A phenylalanine in a surface loop marks the binding site on this target, a DUF1566 domain-containing protein from Chromatium okenii, of which the sequence may cover just one domain. The binder is a nanobody, numbered sequentially along its chain rather than by an antibody scheme. Every structure and every effect on binding described here comes from computation, not experiment.

Target: MNTAAFGTIKPVKWSAAIWLCWAFFHCAMAADIPSAADRCVGGVAETTPSTDFATIDDGSRVLHKPTTLEWQSCALGQKWNAANGICDGKPQIFSWAQVTRLTATLTDNWRLPTDAELLSIVEKCHLAPAINTQVFPNTPGTLFWSASLDKGSVERIWSVSFFTGKPHRPGKIQTAKIRLVRGTFKPPAP

Starting nanobody: QVQLVESGGGLVQAGGSLRLSCAASGITSDIDAVGWYRQAPGKERELVAGIYVDNGLTYYADSVKGRFTISRDNAKNTVYLQMNSLKPEDTAVYYCAAASTYGRSGYYWGQGTQVTVSS

Here is the predicted structure of the unmutated complex.
Amino acid sequence: MNTAAFGTIKPVKWSAAIWLCWAFFHCAMAADIPSAADRCVGGVAETTPSTDFATIDDGSRVLHKPTTLEWQSCALGQKWNAANGICDGKPQIFSWAQVTRLTATLTDNWRLPTDAELLSIVEKCHLAPAINTQVFPNTPGTLFWSASLDKGSVERIWSVSFFTGKPHRPGKIQTAKIRLVRGTFKPPAP
Amino acid sequence: QVQLVESGGGLVQAGGSLRLSCAASGITSDIDAVGWYRQAPGKERELVAGIYVDNGLTYYADSVKGRFTISRDNAKNTVYLQMNSLKPEDTAVYYCAAASTYGRSGYYWGQGTQVTVSS
């Protein structure tokens, strides 16, 4: 079902509409129609269709073919559940100090992405979370740290929010999540 | 498993104020962020304001900065949107949404509340 035109039946929040909606109904008709894959808004084309990704191993990693980047399917701190194709558990929360310690310990060419790399997996046709959740299940709609330093402020670090789908510059004392990447970035064609 | 119920919409004259509320019920432990979206007739739905649950940071669209304020009352599991200095172009259906790590869908939506700003 396509929910890009979400709100097809919108009871007025006024007491009468709420009453009618609750009594029967037909709020039921809108009520439990969640759809991550159908969240494309307003005729906007997918920017990260599932066909652009190839799964690696049991699905714990994916190759994004247009950018030639390999991503972990789960945010750091979650655990890949191959039987169900999901990421179990809560993502770990990192301060920037914890990020710098973490990156010193990474192996197998895993690294923190740049802001451009994170933006390349933002799904522009989705509202929050602004990511292809068929490929990156259980992604928190929150800030993710990038390796990109803010040239205008030593106290801020570029990040990408998968709630807004946009870059942000939180201060180093804030917290955010991490998704690891490896490979050489091929920017998407203009 | 999570229900979002909006309230506070209505008709107001330009320059006036409204306060929208979004009460969350059910299992709310996996909600990462709550936001207000709006959709005017003939336009796409847009994110207006958001608040991140774990650190309290906020986001505002440029068109509403300085006029709208989002806040959260943790004890009531309720998020508010205080809308001041309203303009006719703020007329829209306003939706509360919660971003969640649950399942593959990752979101919950309220049913929307109409805000109409008359000139």

That phenylalanine is the target's F163, and in the starting model the nanobody's A33, L47, Y52 and A99 gather around it. Mutations always belong to the nanobody. Each variant is built on, and compared with, the best design so far, called the incumbent.

The first variant combines D30L in CDR1 with Y52K in CDR2. D30 only grazes the target's K90, whereas Y52 lies against target residues T142 and F163 and hydrogen-bonds to S161. Predicted binding is far weaker, and no reliable pose emerges. Losing the aromatic ring or adding a positive charge could be responsible, but D30L cannot be excluded.

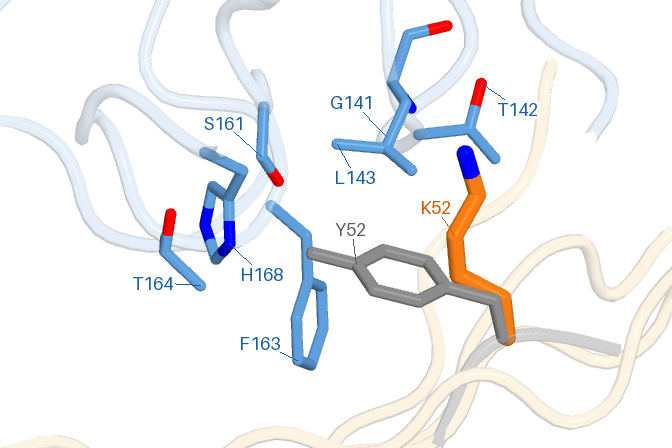
Y52K is overlaid on the earlier pose near T142, S161 and F163, with the old side chain gray, the new one orange and target residues blue. These views use one predicted model apiece and draw its polar contacts as dashes; the description keeps to bonds found in a majority of the models.

Y102D and Y107L remove two tyrosines from CDR3. Y102 brushes the target's N138, and Y107 rests on its R39, A128 and P129. The pair is predicted to be highly deleterious. The model cannot place this variant with confidence, so neither mutation can be singled out.

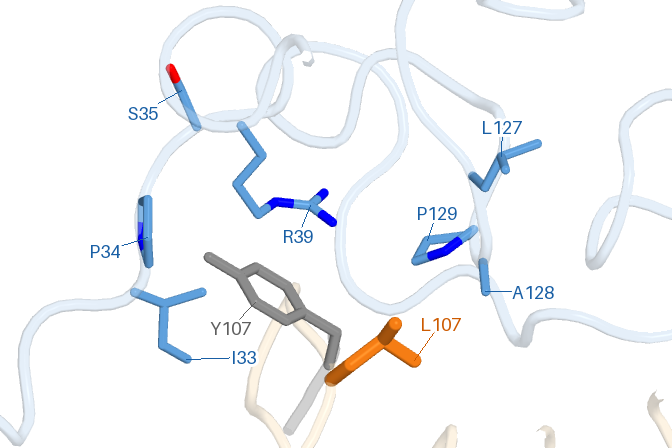
Y107L is shown with target residues R39, A128 and P129.

In CDR2, L57M and Y59R replace a leucine that touches the target's Q174 and a tyrosine that meets its T164 and hydrogen-bonds to K166. This variant underperforms badly in silico and has no dependable pose. An arginine near the target's K166 might be repelled, though the methionine may also contribute.

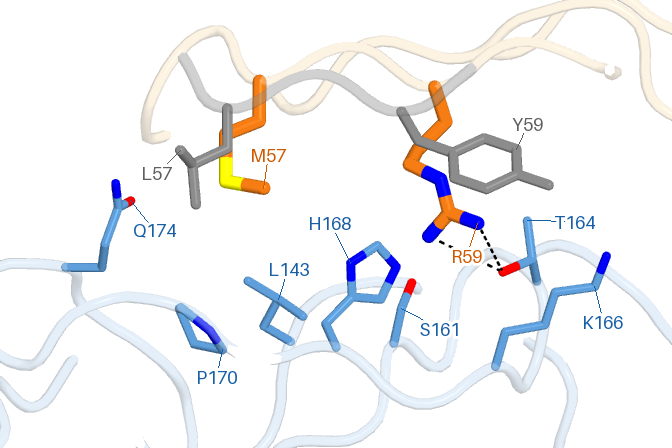
Y59R and L57M are shown with target residues T164, K166 and Q174.

D54I in CDR2 comes with T101F in CDR3. D54 leans on the target's I93 and forms a salt bridge with K177, while T101 contacts its N138 and P140, with a backbone hydrogen bond to N138. The combination is predicted to be very damaging, leaving the pose uncertain. Isoleucine cannot keep the salt bridge, and phenylalanine may be too large for the threonine's place.

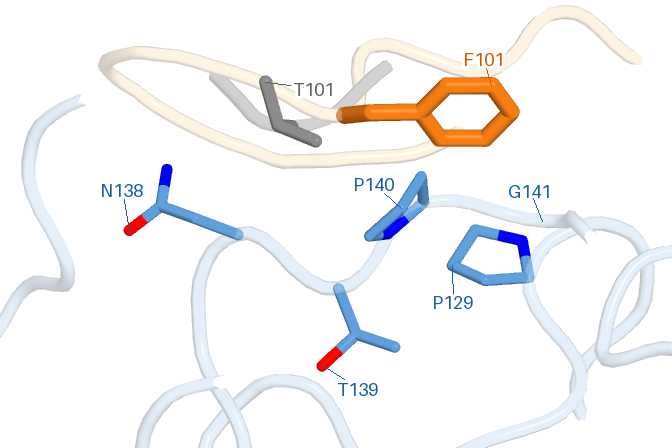
T101F is shown beside target residues N138, T139 and P140.

The next variant carries A33L in CDR1 and N55D in CDR2. A33 sits against the target's F163, and N55 hydrogen-bonds to the backbone of its T175. The nanobody is predicted to bind much worse, with no convincing placement. Leucine may crowd the ring, or aspartate may fail because it lacks asparagine's hydrogen-bond donor.

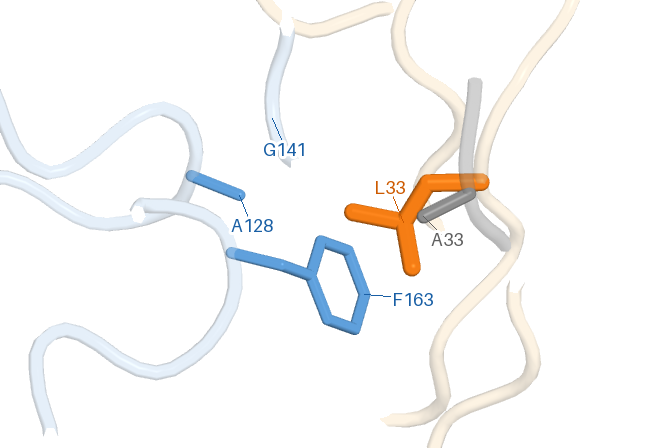
A33L is overlaid on the earlier pose near target residues A128, G141 and F163.

D32A and D54W each remove a negative charge. D32, in CDR1, lies on the target's P140 and T142, and D54 pairs with its K177. Predicted binding is far weaker, and the pose is unresolved. The missing salt bridge is again a suspect, along with the bulk of tryptophan and the shortened side chain at 32.

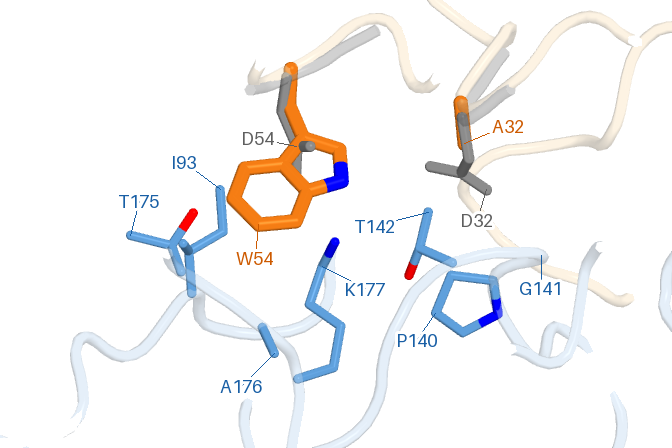
D54W and D32A are overlaid on the earlier pose near target residues I93, P140, T142 and K177.

L57R alters the leucine beside the target's Q174, and G106N alters a CDR3 glycine that skims its A128 and P129. Together they are predicted to be strongly deleterious. Without a trustworthy pose the cause is unclear, though replacing a glycine can restrict the shapes a loop adopts.

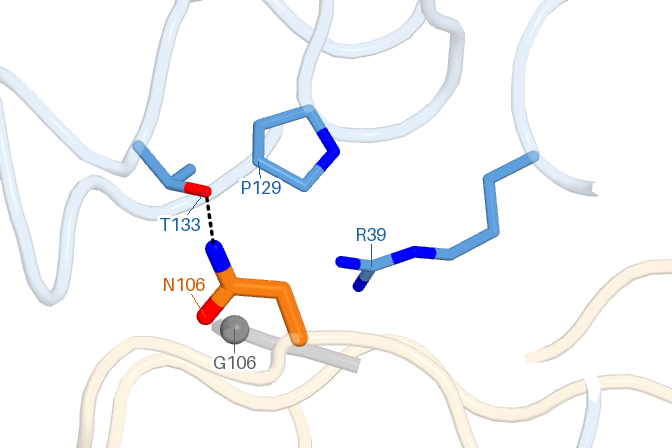
G106N is shown with target residues R39, P129 and T133.

Y52E is paired with R104P in CDR3. Y52 contacts the target's T142, S161 and F163, while R104 hydrogen-bonds to the backbone of its G85, T133 and Q134. The variant is predicted to be highly beneficial and becomes the incumbent.

In the shifted pose, E52 stays against the target's T142 and hydrogen-bonds to the backbone of L143, while P104 has no steady partner. The nanobody's L57 now reaches the target's L143, and Y59 bonds to S161, although R45 leaves the target's L127. Glutamate can accept a backbone hydrogen bond, as lysine cannot, and proline may stiffen CDR3. Either could explain the gain.

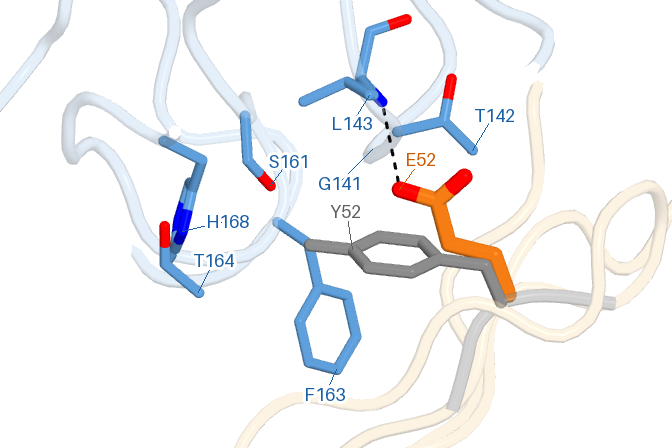
Y52E is shown with target residues T142, L143, S161 and F163.

Y102S changes a tyrosine that, in the new incumbent, lies on the target's G89 and hydrogen-bonds to its backbone. The variant underperforms in silico. S102 makes no lasting contact, and as the pose moves, the nanobody's S105 loses a backbone bond to the target's R39. Serine is probably too short to stand in for tyrosine.

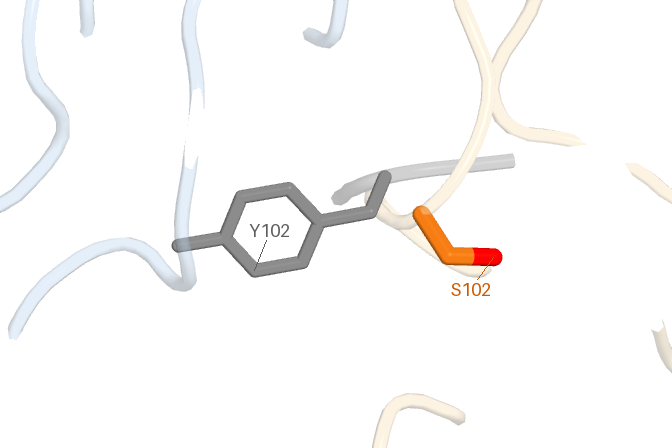
Y102S is shown with the old binder laid onto the new pose and no target residue close enough to draw.

N55L and T101Q replace residues that hydrogen-bond to the target's T175 and N138, respectively. The pair is predicted to be very damaging, and the model finds no secure pose. Leucine cannot make the side-chain bond of N55, and glutamine may fit less well than compact threonine.

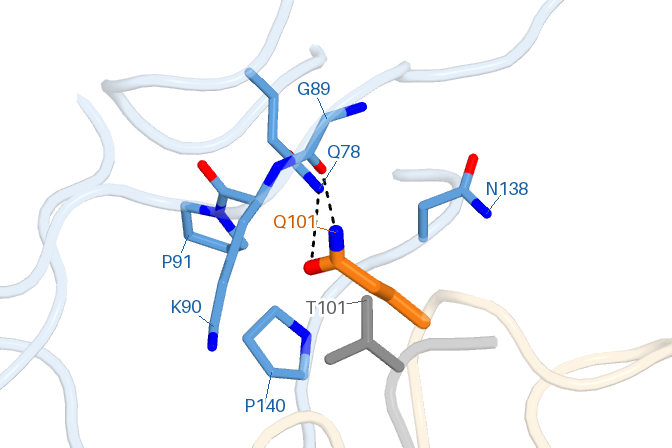
T101Q is shown with target residues P91, N138 and P140.

G35L enlarges a CDR1 glycine at the fringe of the target's F163, and D54P replaces the aspartate paired with its K177. This variant is predicted to bind worse. L35 does reach the target's A128 and F163, but P54 touches T142 instead of I93 and K177. The pose shifts, giving the nanobody's D30 a salt bridge to the target's K90 while Y37 and L47 lose their original partners. The new contacts apparently fail to repay the losses.

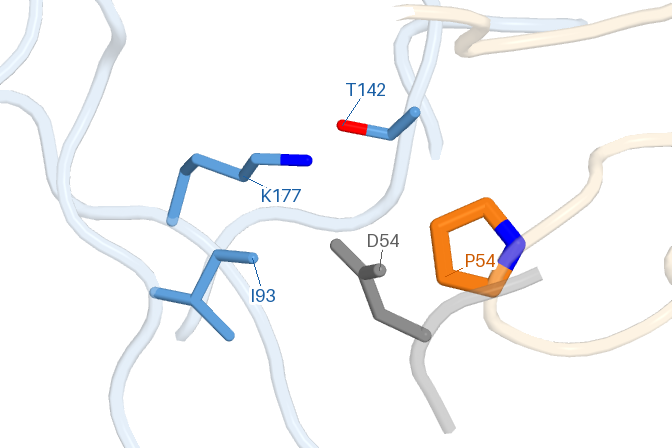
D54P is shown with target residues I93, T142 and K177.

G50I acts alone, on a CDR2 glycine that just brushes the target's F163. Predicted binding is far weaker, with no credible pose. A branched side chain probably has no room here, or disturbs the nanobody residues surrounding the ring.

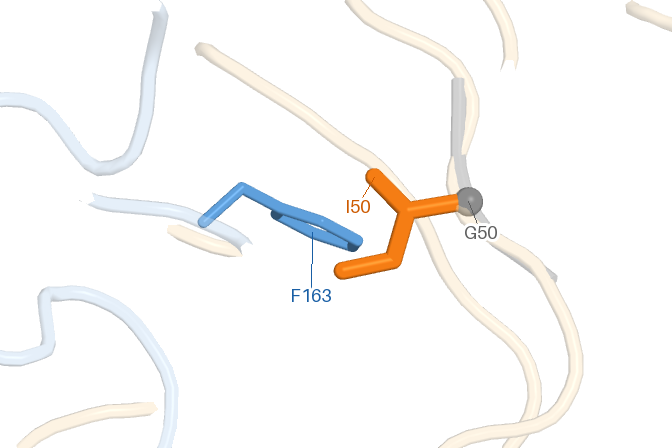
G50I is overlaid on the earlier pose beside the target's F163.

D32S is combined with A99P in CDR3. In the incumbent, D32 rests on the target's P140, and A99 lightly touches its A128. The variant underperforms severely in silico and cannot be placed reliably. Proline may distort the base of CDR3, although position 32 is also involved, as it was in the D32A variant.

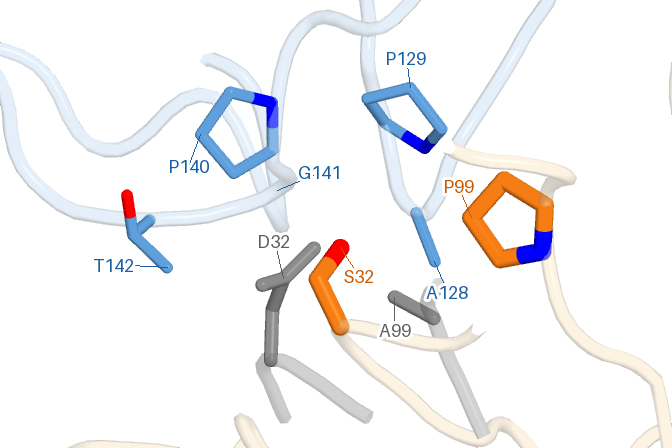
D32S and A99P are shown with target residues A128, P129 and P140.

G50I returns with Y102E, changing the glycine near the target's F163 and the tyrosine on its G89. The pair is predicted to be highly deleterious, and the pose is indeterminate. Since G50I does as much by itself, this says little about glutamate at 102.

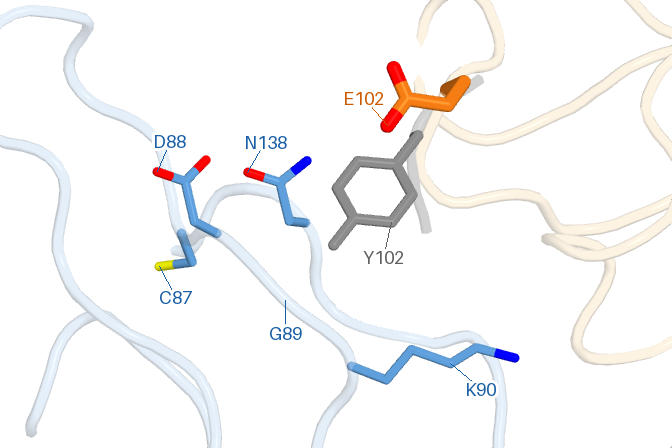
Y102E is overlaid on the earlier pose near target residues D88, G89 and K90.

D54L changes only the aspartate that contacts the target's I93 and K177. Predicted binding is weaker. L54 keeps the I93 contact but forfeits the salt bridge, and the pose shifts. Taken with the isoleucine, tryptophan and proline variants, this suggests that nonpolar contact here is no substitute for the negative charge.

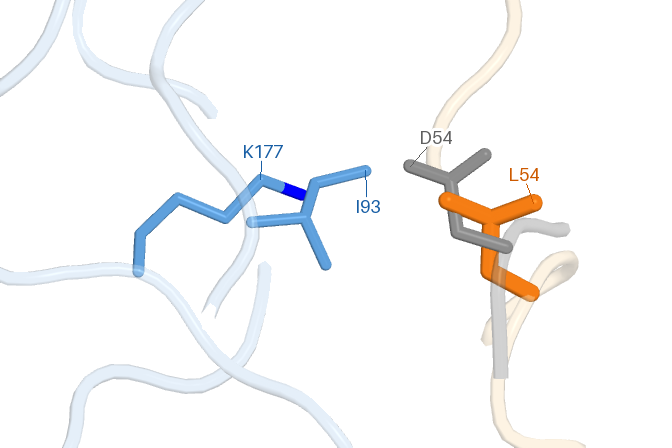
D54L is shown with target residues I93 and K177.

Y107A trims a tyrosine whose only partner in the incumbent is the target's A128. The mutation is predicted to be advantageous, and this variant becomes the incumbent. A107 still touches that residue, and the nanobody resettles with R45 on the target's L127, L47 on T164 and A99 on F163. Removing the ring may allow a closer seating. Y102 loses its hold on the target's G89, so that contact appears dispensable in this pose.

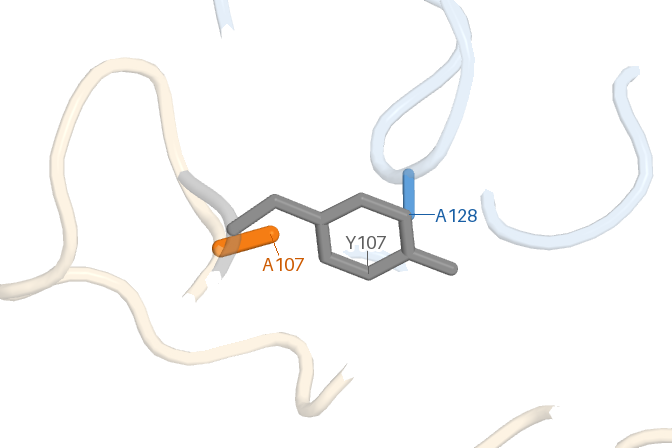
Y107A is shown beside the target's A128, with the old binder laid onto the new pose.

Y59E comes with A107N. Y59 now lies across the target's S161, T164 and H168, and A107 sits on its A128. The variant is predicted to bind much worse. Yet in the shifted pose E59 hydrogen-bonds to the tyrosine's former partners, and N107 to the backbone of the target's L127 and A128. These contacts do not explain the loss, though burying polar groups may cost more than their bonds return.

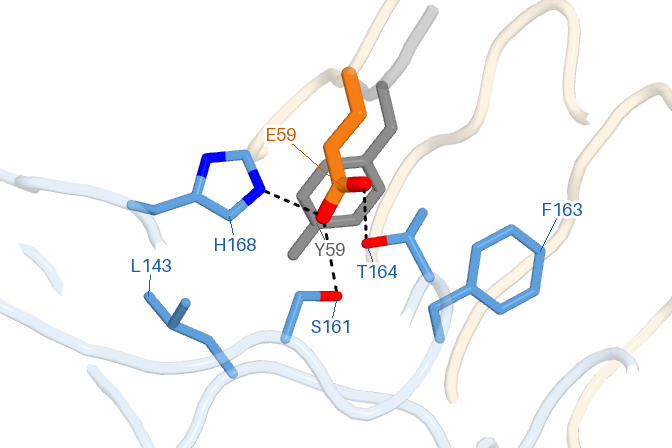
Y59E is shown with target residues S161, T164 and H168.

V34M in CDR1 accompanies G103N in CDR3. V34 scarcely touches the target's F163, and G103 has no steady partner. The variant outperforms the incumbent in silico and replaces it. M34 and N103 only graze the target's F163 and N138, respectively. Meanwhile the pose shifts: the nanobody's D32 regains the target's P140 and bonds to the backbone of G141, T101 reaches P91, and A99 leaves F163. The benefit is probably indirect and cannot be assigned to either mutation.

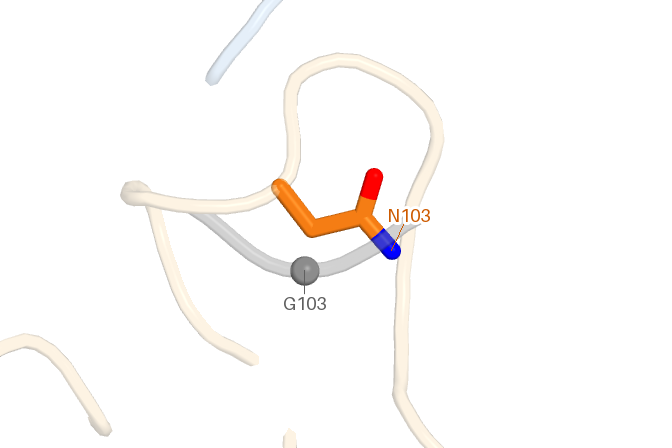
G103N is shown with no target residue close enough to draw.

This is the best design overall, carrying V34M, Y52E, G103N, R104P and Y107A. It has a confidently modelled interface and is predicted to bind far better than the starting nanobody.

Final nanobody: QVQLVESGGGLVQAGGSLRLSCAASGITSDIDAMGWYRQAPGKERELVAGIEVDNGLTYYADSVKGRFTISRDNAKNTVYLQMNSLKPEDTAVYYCAAASTYNPSGAYWGQGTQVTVSS

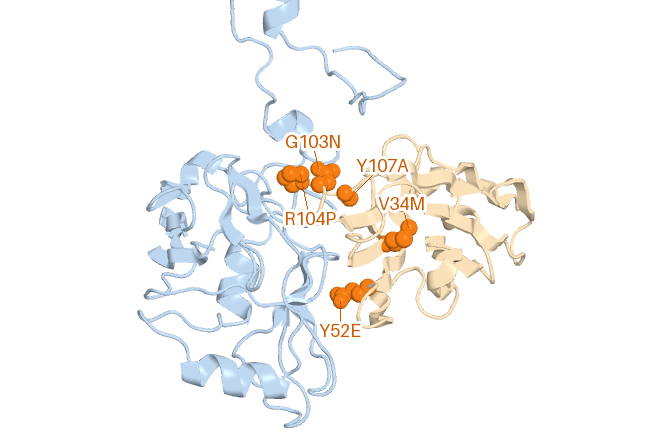
The final complex is shown with the target pale blue, the nanobody pale orange and the side chains that differ from the start as orange spheres.

For this target, the predictions favor a close fit around F163, supplied by the nanobody's A33, L47 and Y59, with glycine left at 50. The target's L127 is covered by framework residues Y37, R45 and W109, and its neighbor A128 suits small side chains at nanobody positions 99 and 107. In CDR2, the favored arrangement has aspartate at 54 for the target's K177, asparagine at 55 for the backbone of T175, and glutamate at 52 and leucine at 57 beside L143. The target's loop from N138 to T142 is held by the nanobody's D32, T101 and, in the final pose, P104.

The clearest things to avoid are bulk at nanobody position 50, a nonpolar replacement at 54 and, in the pose where it was tested, serine at 102. Evidence from paired mutations is less direct, but it discourages charged residues at 59, larger ones at 33 or 101, and shortening D32. Extra hydrogen bonds alone do not ensure stronger predicted binding, and the favored designs are those that keep the K177 salt bridge while seating the nanobody well across the whole site.